Editing a nanobody against a DUF600 family protein

Our target is a DUF600 family protein from Lachnospiraceae, possibly just one domain of it: MDEILFQSIFDELQEGLPEVWKKIVFYASYTEDSYGMKYYVDLGDGEYRDCYSIGNVTNIQLMRLFMNIDKCIAHVRVNLEKEIRWNVMTMIVDSSGSFRTEFDYSDKNEDFISYEKEWKCFYLK

Our starting nanobody, numbered sequentially along its chain, is: QVQLVESGGGLVQAGGSLRLSCAASGLIFELASMGWFRQAPGKEREFVAAIDYSGRTKYADSVKGRFTISRDNSKNTQYLQMNSLKPEDTAVYYCAAALGIFTRYGSLYQYWGQGTQVTVSS

This is the structural model for those sequences.
């Protein structure tokens, strides 16, 4: 179940990636009444670029990509039992196709702005 | 150029109803999360309701059960049906749009209308 979900997410992310990239860090943040998604790409120089700043796809294409990812995630996530219903999923993928997924179960993401600042400090080193 | 234009505001007696509309142009409406915010004199702007691309909704506790947000993508328009109005609902109501997020946080909305006055008399 989770493997199919993660593969579906990665399939969508690939539609938004340039041909050459080294590492992606993607997050999906959900609260009871909100959600947001973004990814960052290291093109090989050790600097992460916001998905909207790369320029290889339009903002419209990115928004459709995130809508498609939400369609994959939302009903699966809401059907998880409360104890395992994550609030933030971080997916880290390298160019070999190896990936790992990390989950945050805290409600700290209720403040999206503060949460994203801390998340970037932790994941985009 | 993105424009959000509210209509349907006015003066109404307590217990009455109003329906606000917000017509959008210059954005891809079907991808946007749409919201309503309000600001009473001397108070900070507060969240009222939001609806995302799939029809998921969120309401402020103070309006839950009385207000209903909806959208019609074919008309690029969102609506706020306001029933059982109270004097504390008196405010300027703002239409807002957010791309890439579904949220109650007004600072994350990229586009704003000019507002429409709603006045509820006792």
């Amino acid at each position: 179940m989770d493997e199919i979900l993660f593969q579906s997410i990665f399939d969508e992310l690939q539609e938004g990636l340039p041909e050459v990239w080294k590492k992606i860090v993607f997050y999906a943040s959900y609260t009871e009444d909100s959600y947001g998604m973004k990814y960052y790409v290291d093109l090989g120089d050790g600097e992460y670029r916001d998905c909207y700043s790369i320029g290889n796809v339009t903002n419209i294409q990115l928004m459709r990509l995130f809508m498609n990812i939400d369609k994959c995630i939302a009903h699966v996530r809401v059907n998880l039992e409360k104890e395992i219903r994550w609030n933030v999923m971080t997916m880290i993928v390298d160019s070999s196709g190896s990936f790992r997924t990390e989950f945050d179960y805290s409600d700290k993401n209720e403040d999206f702005i503060s949460y994203e600042k801390e998340w970037k400090c932790f994941y985009l080193k | 150029q993105v424009q959000l234009v509210e209509s349907g505001g006015g003066l109404v007696q307590a217990g009455g109803s109003l329906r606000l509309s917000c017509a959008a142009s210059g954005l891809i409406f079907e991808l946007a999360s749409m919201g309503w915010f309000r600001q009473a004199p001397g108070k900070e702007r507060e969240f009222v309701a939001a609806i995302d691309y799939s029809g998921r909704t969120k309401y402020a506790d103070s309006v839950k059960g009385r207000f209903t947000i909806s959208r019609d993508n074919s008309k690029n328009t969102q609506y706020l049906q306001m029933n059982s109005l109270k004097p504390e609902d008196t405010a300027v109501y703002y239409c807002a749009a957010a791309l890439g997020i579904f949220t109650r946080y007004g600072s994350l909305y990229q586009y704003w209308g000019q507002g429409t006055q709603v006045t509820v008399s006792s």

All the structures and binding effects here are computed predictions, with no laboratory measurement behind them.

Let's begin with Y105G, in the binder's CDR3. The tyrosine rests against target E110 and hydrogen bonds to its backbone. Our annotation for Y105G reads: probably a worse binder. The model cannot place this candidate reliably, and losing the whole side chain presumably removes a support for the loop. The starting design remains our reference, the best so far.

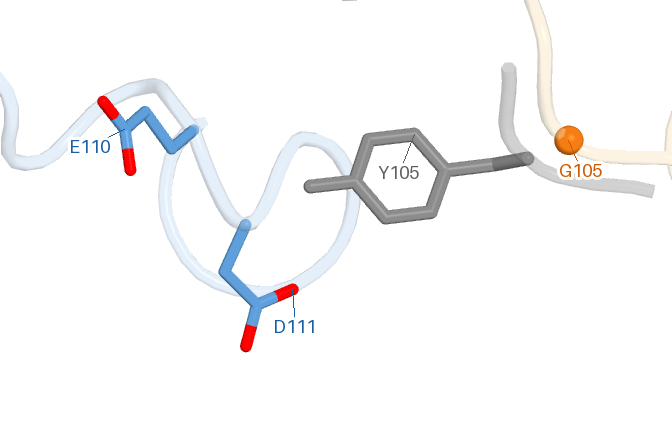
Y105G near target E110 and D111, with the old side chain gray, the new one orange and target residues blue. Dashes in these pictures mark polar contacts in a single prediction; the text goes by what most predictions agree on, which may be fewer bonds.

Now take R56M, in CDR2. The arginine lies against target Y35, hydrogen bonds to it and forms a salt bridge with target D70. Per the model, R56M probably lowers affinity. No dependable pose emerges. Methionine is long but uncharged, so the likely cost is those polar interactions. We keep the arginine.

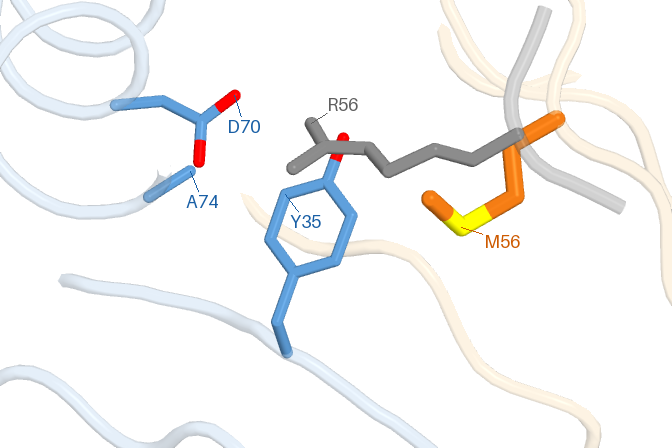
R56M with target Y35, D70 and A74.

Next, L99V, T103I and Y105K come together in CDR3. Binder L99 touches target M63, T103 grazes target S34, and Y105 holds target E110. Under these edits, predicted affinity moves sharply downward. The placement is uncertain and we cannot apportion blame, though losing the tyrosine again is a plausible contributor. None is kept.

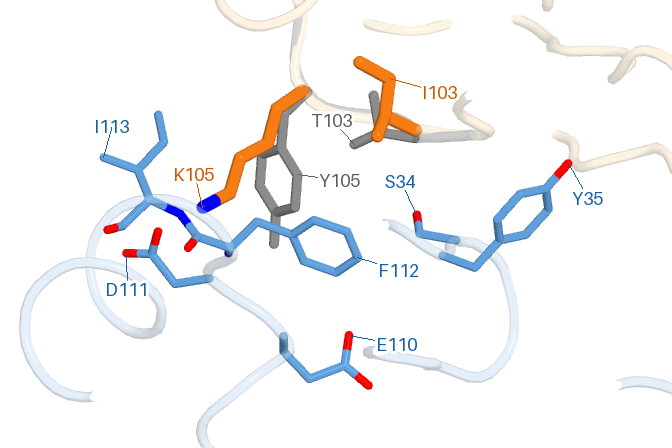
Y105K and T103I, laid onto the reference pose, near target S34, Y35, E110 and F112.

Back in CDR2, consider D52P. The aspartate sits against target Y35 and hydrogen bonds to it. Given D52P, the model would expect greatly diminished binding, and it offers no trustworthy pose. Proline cannot supply that side-chain bond and may also distort the base of the loop. The reference stands.

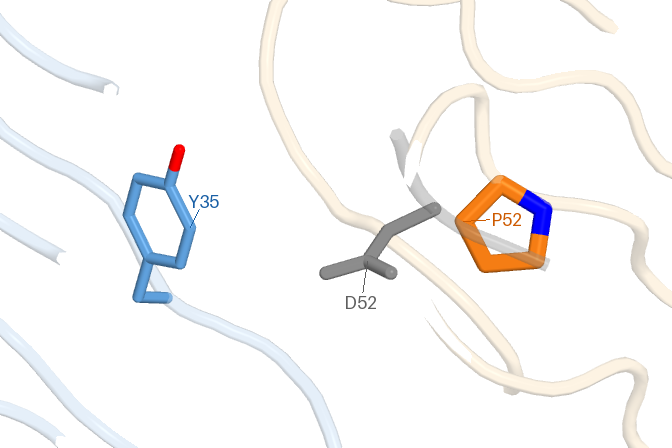
D52P beside target Y35.

Our next candidate is I101F, in CDR3, where the isoleucine leans on target F112. I101F leaves the nanobody a much stronger predicted binder. The ring retains F112 and reaches target G36, whose lack of a side chain probably leaves room for a broad, flat group. Binder Y53 also gains target K71, and binder L99 gains target Y52, although CDR2 loosens on target Y35 and binder R104 loses its salt bridge to target D33. This becomes the reference.

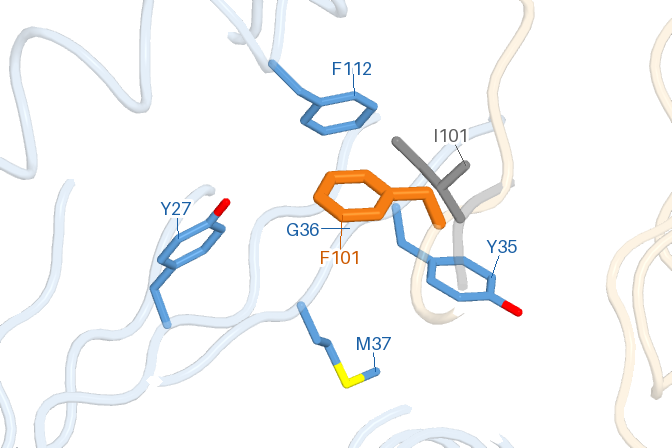
I101F among target Y27, Y35, G36, M37 and F112.

Now we combine G26P in CDR1 with G100R and S107T in CDR3. Binder G26 and S107 only brush target I60 and I113, respectively, while G100 makes a backbone-to-backbone hydrogen bond with target M37. We annotate this set as probably a far worse binder. Its pose is unresolved. Arginine might crowd that close backbone pairing, but the edits are not separated, and we discard them all.

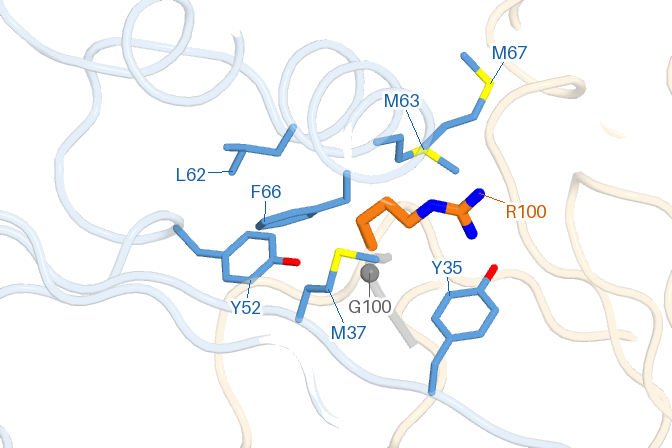
G100R, laid onto the reference pose, near target Y35, M37, Y52, M63 and F66.

What about T103K? In the current reference, this CDR3 threonine hydrogen bonds to target E110 and nestles against target F112. According to the model, T103K probably lowers affinity a great deal. No convincing pose is found. A nearby glutamate might seem to invite lysine, but the site may need a compact side chain more than a charge. Threonine stays.

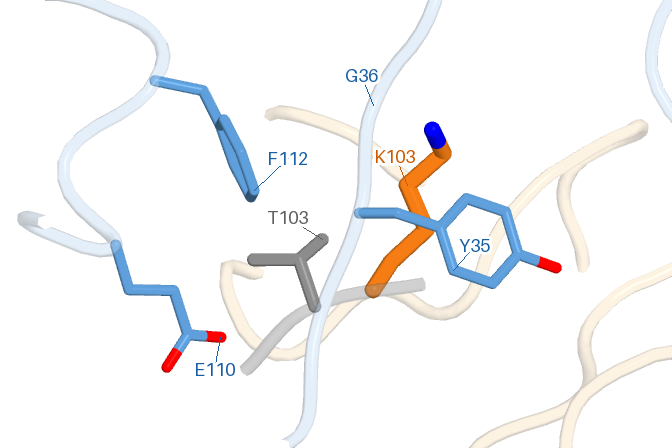
T103K, laid onto the reference pose, near target Y35, G36, E110 and F112.

We return to position 105 with Y105R. The tyrosine now lies across target E110 and D111. Under Y105R, computed affinity falls steeply. Yet the arginine hydrogen bonds to the E110 backbone and forms a salt bridge with D111, and binder K58 and R104 gain polar contacts too. These gains do not explain the result; perhaps exposed charge pairs cannot replace the ring's packing. We retain tyrosine.

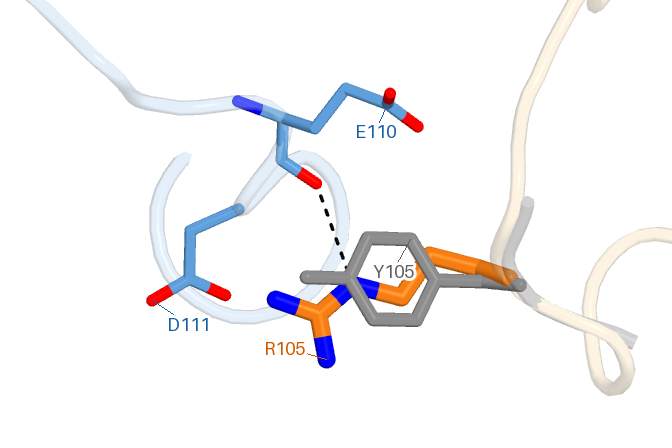
Y105R beside target E110 and D111.

Then comes F102V, also in CDR3. The phenylalanine covers target D33 and Y35, and its backbone hydrogen bonds to that of Y35. With F102V, the model would expect much poorer binding, and the nanobody has no settled position. Valine is short and branches next to the backbone, so it may cover Y35 poorly or disturb the pairing. The reference is unchanged.

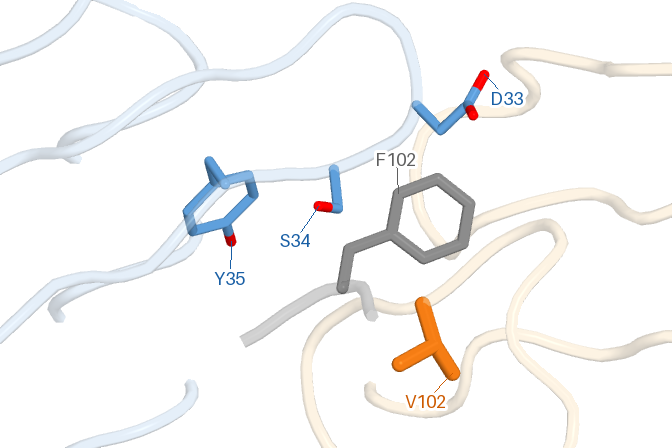
F102V near target D33, S34 and Y35.

Let's try S54D, at a CDR2 serine with no persistent target contact. S54D makes the nanobody a stronger predicted binder. The aspartate has no lasting contact either, but binder D52 settles back against target Y35, and binder F101 reaches target Y27. The effect may be indirect, through loop shape or charge; the contacts leave that open. We carry S54D forward.

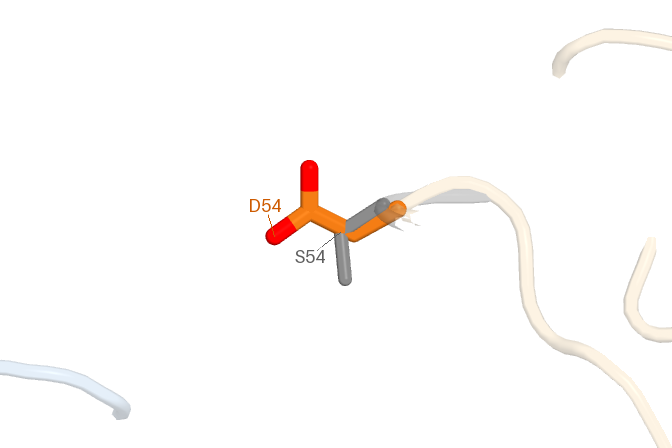
S54D, with no target residue close enough to be drawn.

Next is L99G. This CDR3 leucine touches target Y52, N59 and M63, and its backbone hydrogen bonds to Y52. The annotation for L99G is: probably a better binder. Glycine preserves the hydrogen bond while giving up the packing. Binder T103 gains contact with target F112 and binder K58 forms a salt bridge with target E110, while CDR2 loses packing on target Y35. Perhaps a smaller, more flexible residue lets the loop seat better. This is our new reference.

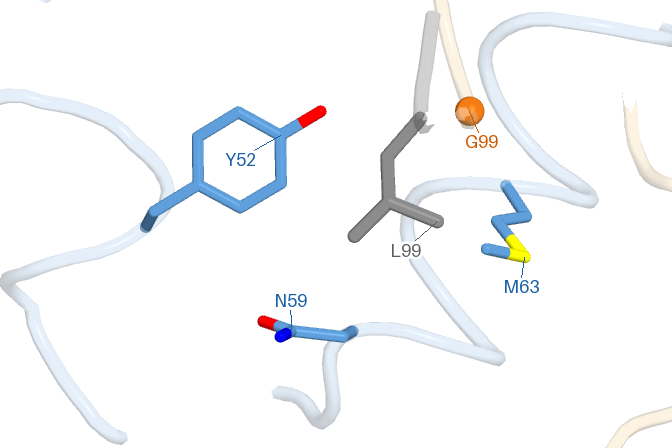
L99G near target Y52, N59 and M63.

One position along, we have G100S, at the glycine whose backbone pairs with target M37. Per the model, G100S probably reduces affinity. Serine keeps that pairing, adds hydrogen bonds to target M37 and Y52, and touches target F66. However, binder G99 and Q110 lose their bonds to Y52, and binder Y111 leaves target M63. Even a small side chain seems to displace its neighbors, so we keep glycine.

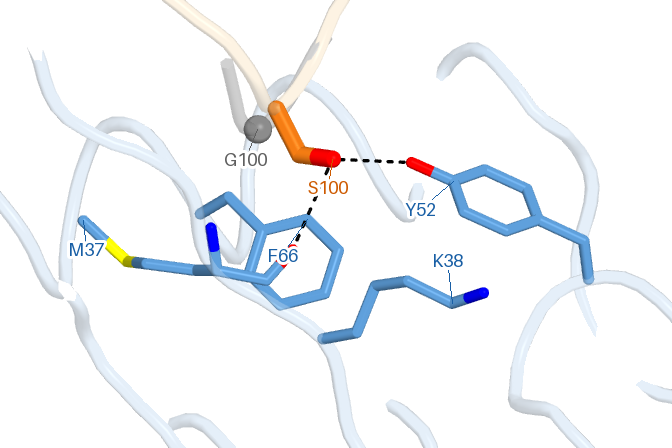
G100S with target M37, K38, Y52 and F66.

Now consider F101L, F102M and L108P together in CDR3. Binder F101 contacts target G36 and F112, F102 lies along target D33 and Y35, and L108 also touches F112. Under this combination, predicted affinity drops a long way, with no reliable pose. Removing both rings while introducing a proline could undo the loop's fit, but no single edit can be blamed. We drop the set.

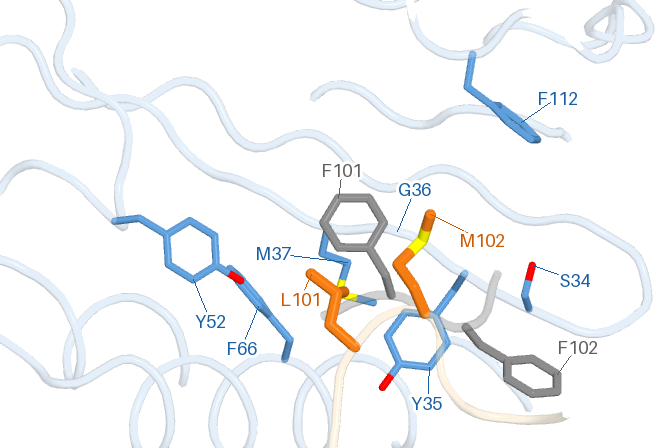
F101L and F102M near target Y35, G36, M37 and F112.

Over in CDR2 is Y53S. The tyrosine spans M67, D70 and K71 on a target helix and hydrogen bonds to D70. Given Y53S, the model would expect severely weakened binding. Serine only skims M67, and binder R56 loses its salt bridge to D70, despite some new contacts elsewhere. A hydroxyl alone apparently cannot substitute for the ring's reach and surface. Tyrosine remains.

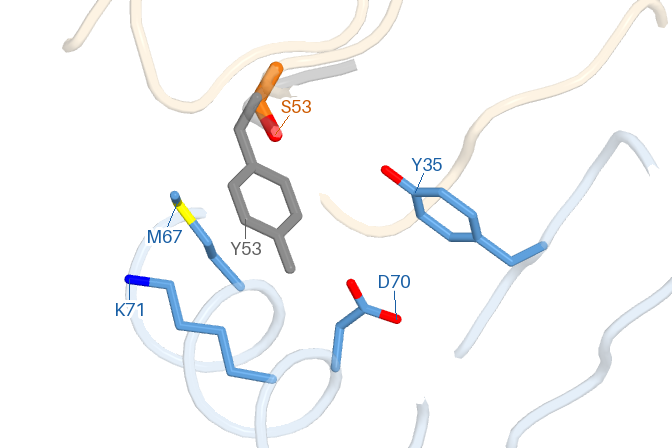
Y53S with target Y35, M67, D70 and K71.

We come to G100L, again at the glycine paired with the backbone of target M37. G100L leaves us a much weaker predicted binder, which the model cannot dock with confidence. Together with the serine result, this suggests that the close approach has no room for a side chain. The reference holds.

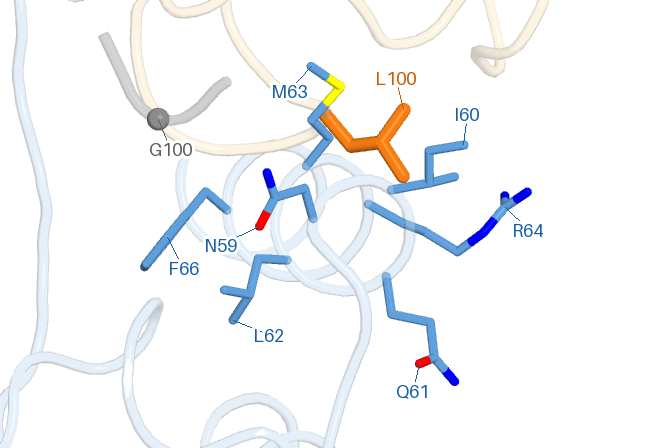
G100L, laid onto the reference pose, near target N59, L62, M63 and F66.

Another candidate joins G26L and E30Q in CDR1 with F102L in CDR3. Binder G26 and E30 lightly touch target I60 and M67, respectively; F102 covers target D33 and Y35 and pairs with the Y35 backbone. We annotate this one as probably a better binder. L102 gives up D33 but keeps both interactions with Y35, L26 has no stable contact, and Q30 still just brushes M67. Binder L27 and A32 gain packing on target I60 and M63, while some contacts elsewhere lapse. Leucine, longer than valine and branched farther out, seems an adequate cover for Y35. We cannot assign the credit, and all three edits enter the reference.

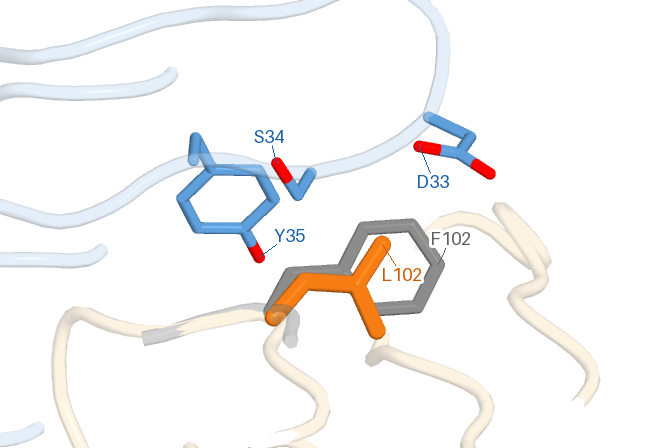
F102L near target D33, S34 and Y35.

Now look at Y111L. This CDR3 tyrosine rests on target N59 and M63. By the model's account, Y111L probably leaves affinity about the same. Leucine keeps M63 and loses N59, while binder I28 picks up target I60 and M63, which may compensate. With no clear gain, we keep tyrosine.

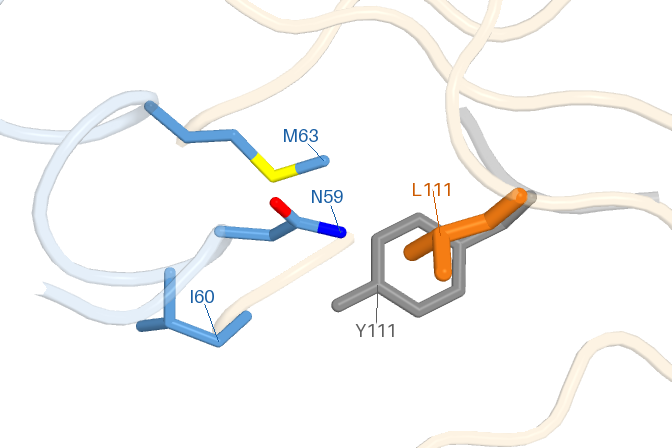
Y111L near target N59, I60 and M63.

Here we pair A32R and S33M in CDR1 with Y105R in CDR3. Binder A32 sits against target M63, and S33 grazes target Y35. Binder Y105 now contacts target F112 and I113, hydrogen bonding to the F112 backbone. Under these edits, modelled affinity moves far downward, and the pose is indeterminate. Y105R was already unfavorable alone in an earlier reference, and the larger CDR1 residues may add crowding. None is adopted.

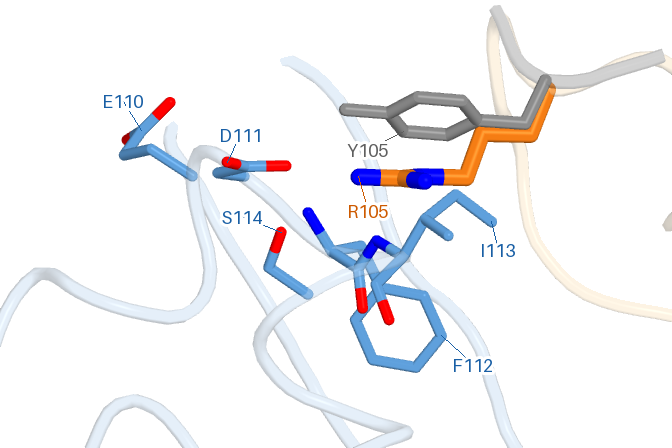
Y105R, laid onto the reference pose, near target E110, D111, F112 and I113.

So our best design carries G26L, E30Q, S54D, L99G, I101F and F102L. It is predicted to bind far better than the start, with a confidently modelled interface. Its sequence is: QVQLVESGGGLVQAGGSLRLSCAASLLIFQLASMGWFRQAPGKEREFVAAIDYDGRTKYADSVKGRFTISRDNSKNTQYLQMNSLKPEDTAVYYCAAAGGFLTRYGSLYQYWGQGTQVTVSS

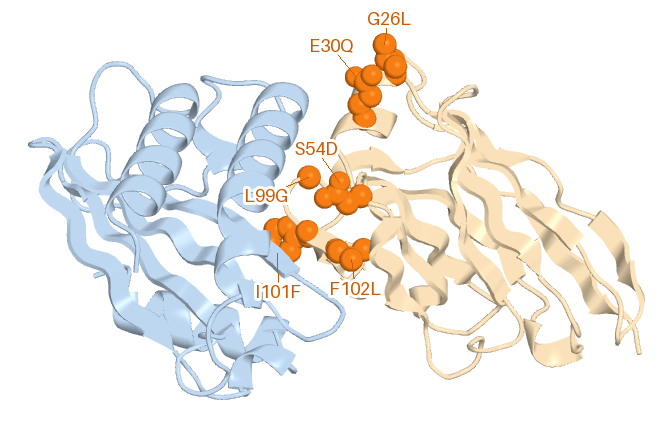
The whole final complex, with the target pale blue, the binder pale orange and side chains that differ from the start as orange spheres.

What does this target want? The predictions favor a CDR3 that pairs its backbone with the target strand at Y35 and M37. That suits glycines at binder positions 99 and 100, phenylalanine at 101 against target G36, M37 and F112, and leucine or phenylalanine at 102 over Y35. They also favor compact threonine at 103 and tyrosine at 105, which joins binder L108 around target F112.

Along the target helix, the predictions favor nonpolar packing from binder L27, L31 and A32 on target I60, M63 and M67, with tyrosine or leucine at binder 111. In CDR2, they favor D52 bonding to target Y35, the Y53 ring across the helix, and positive R56 facing target D70. Binder D54 ends up in a salt bridge with target K71, though also near the like charge of D70.

They argue against side chains at binder 100, proline at 52, valine at 102, shrinking Y53, neutralizing R56, and positive charges at 103 or 105. Here, preserving close backbone fit and ring packing appears to matter more than adding polar contacts.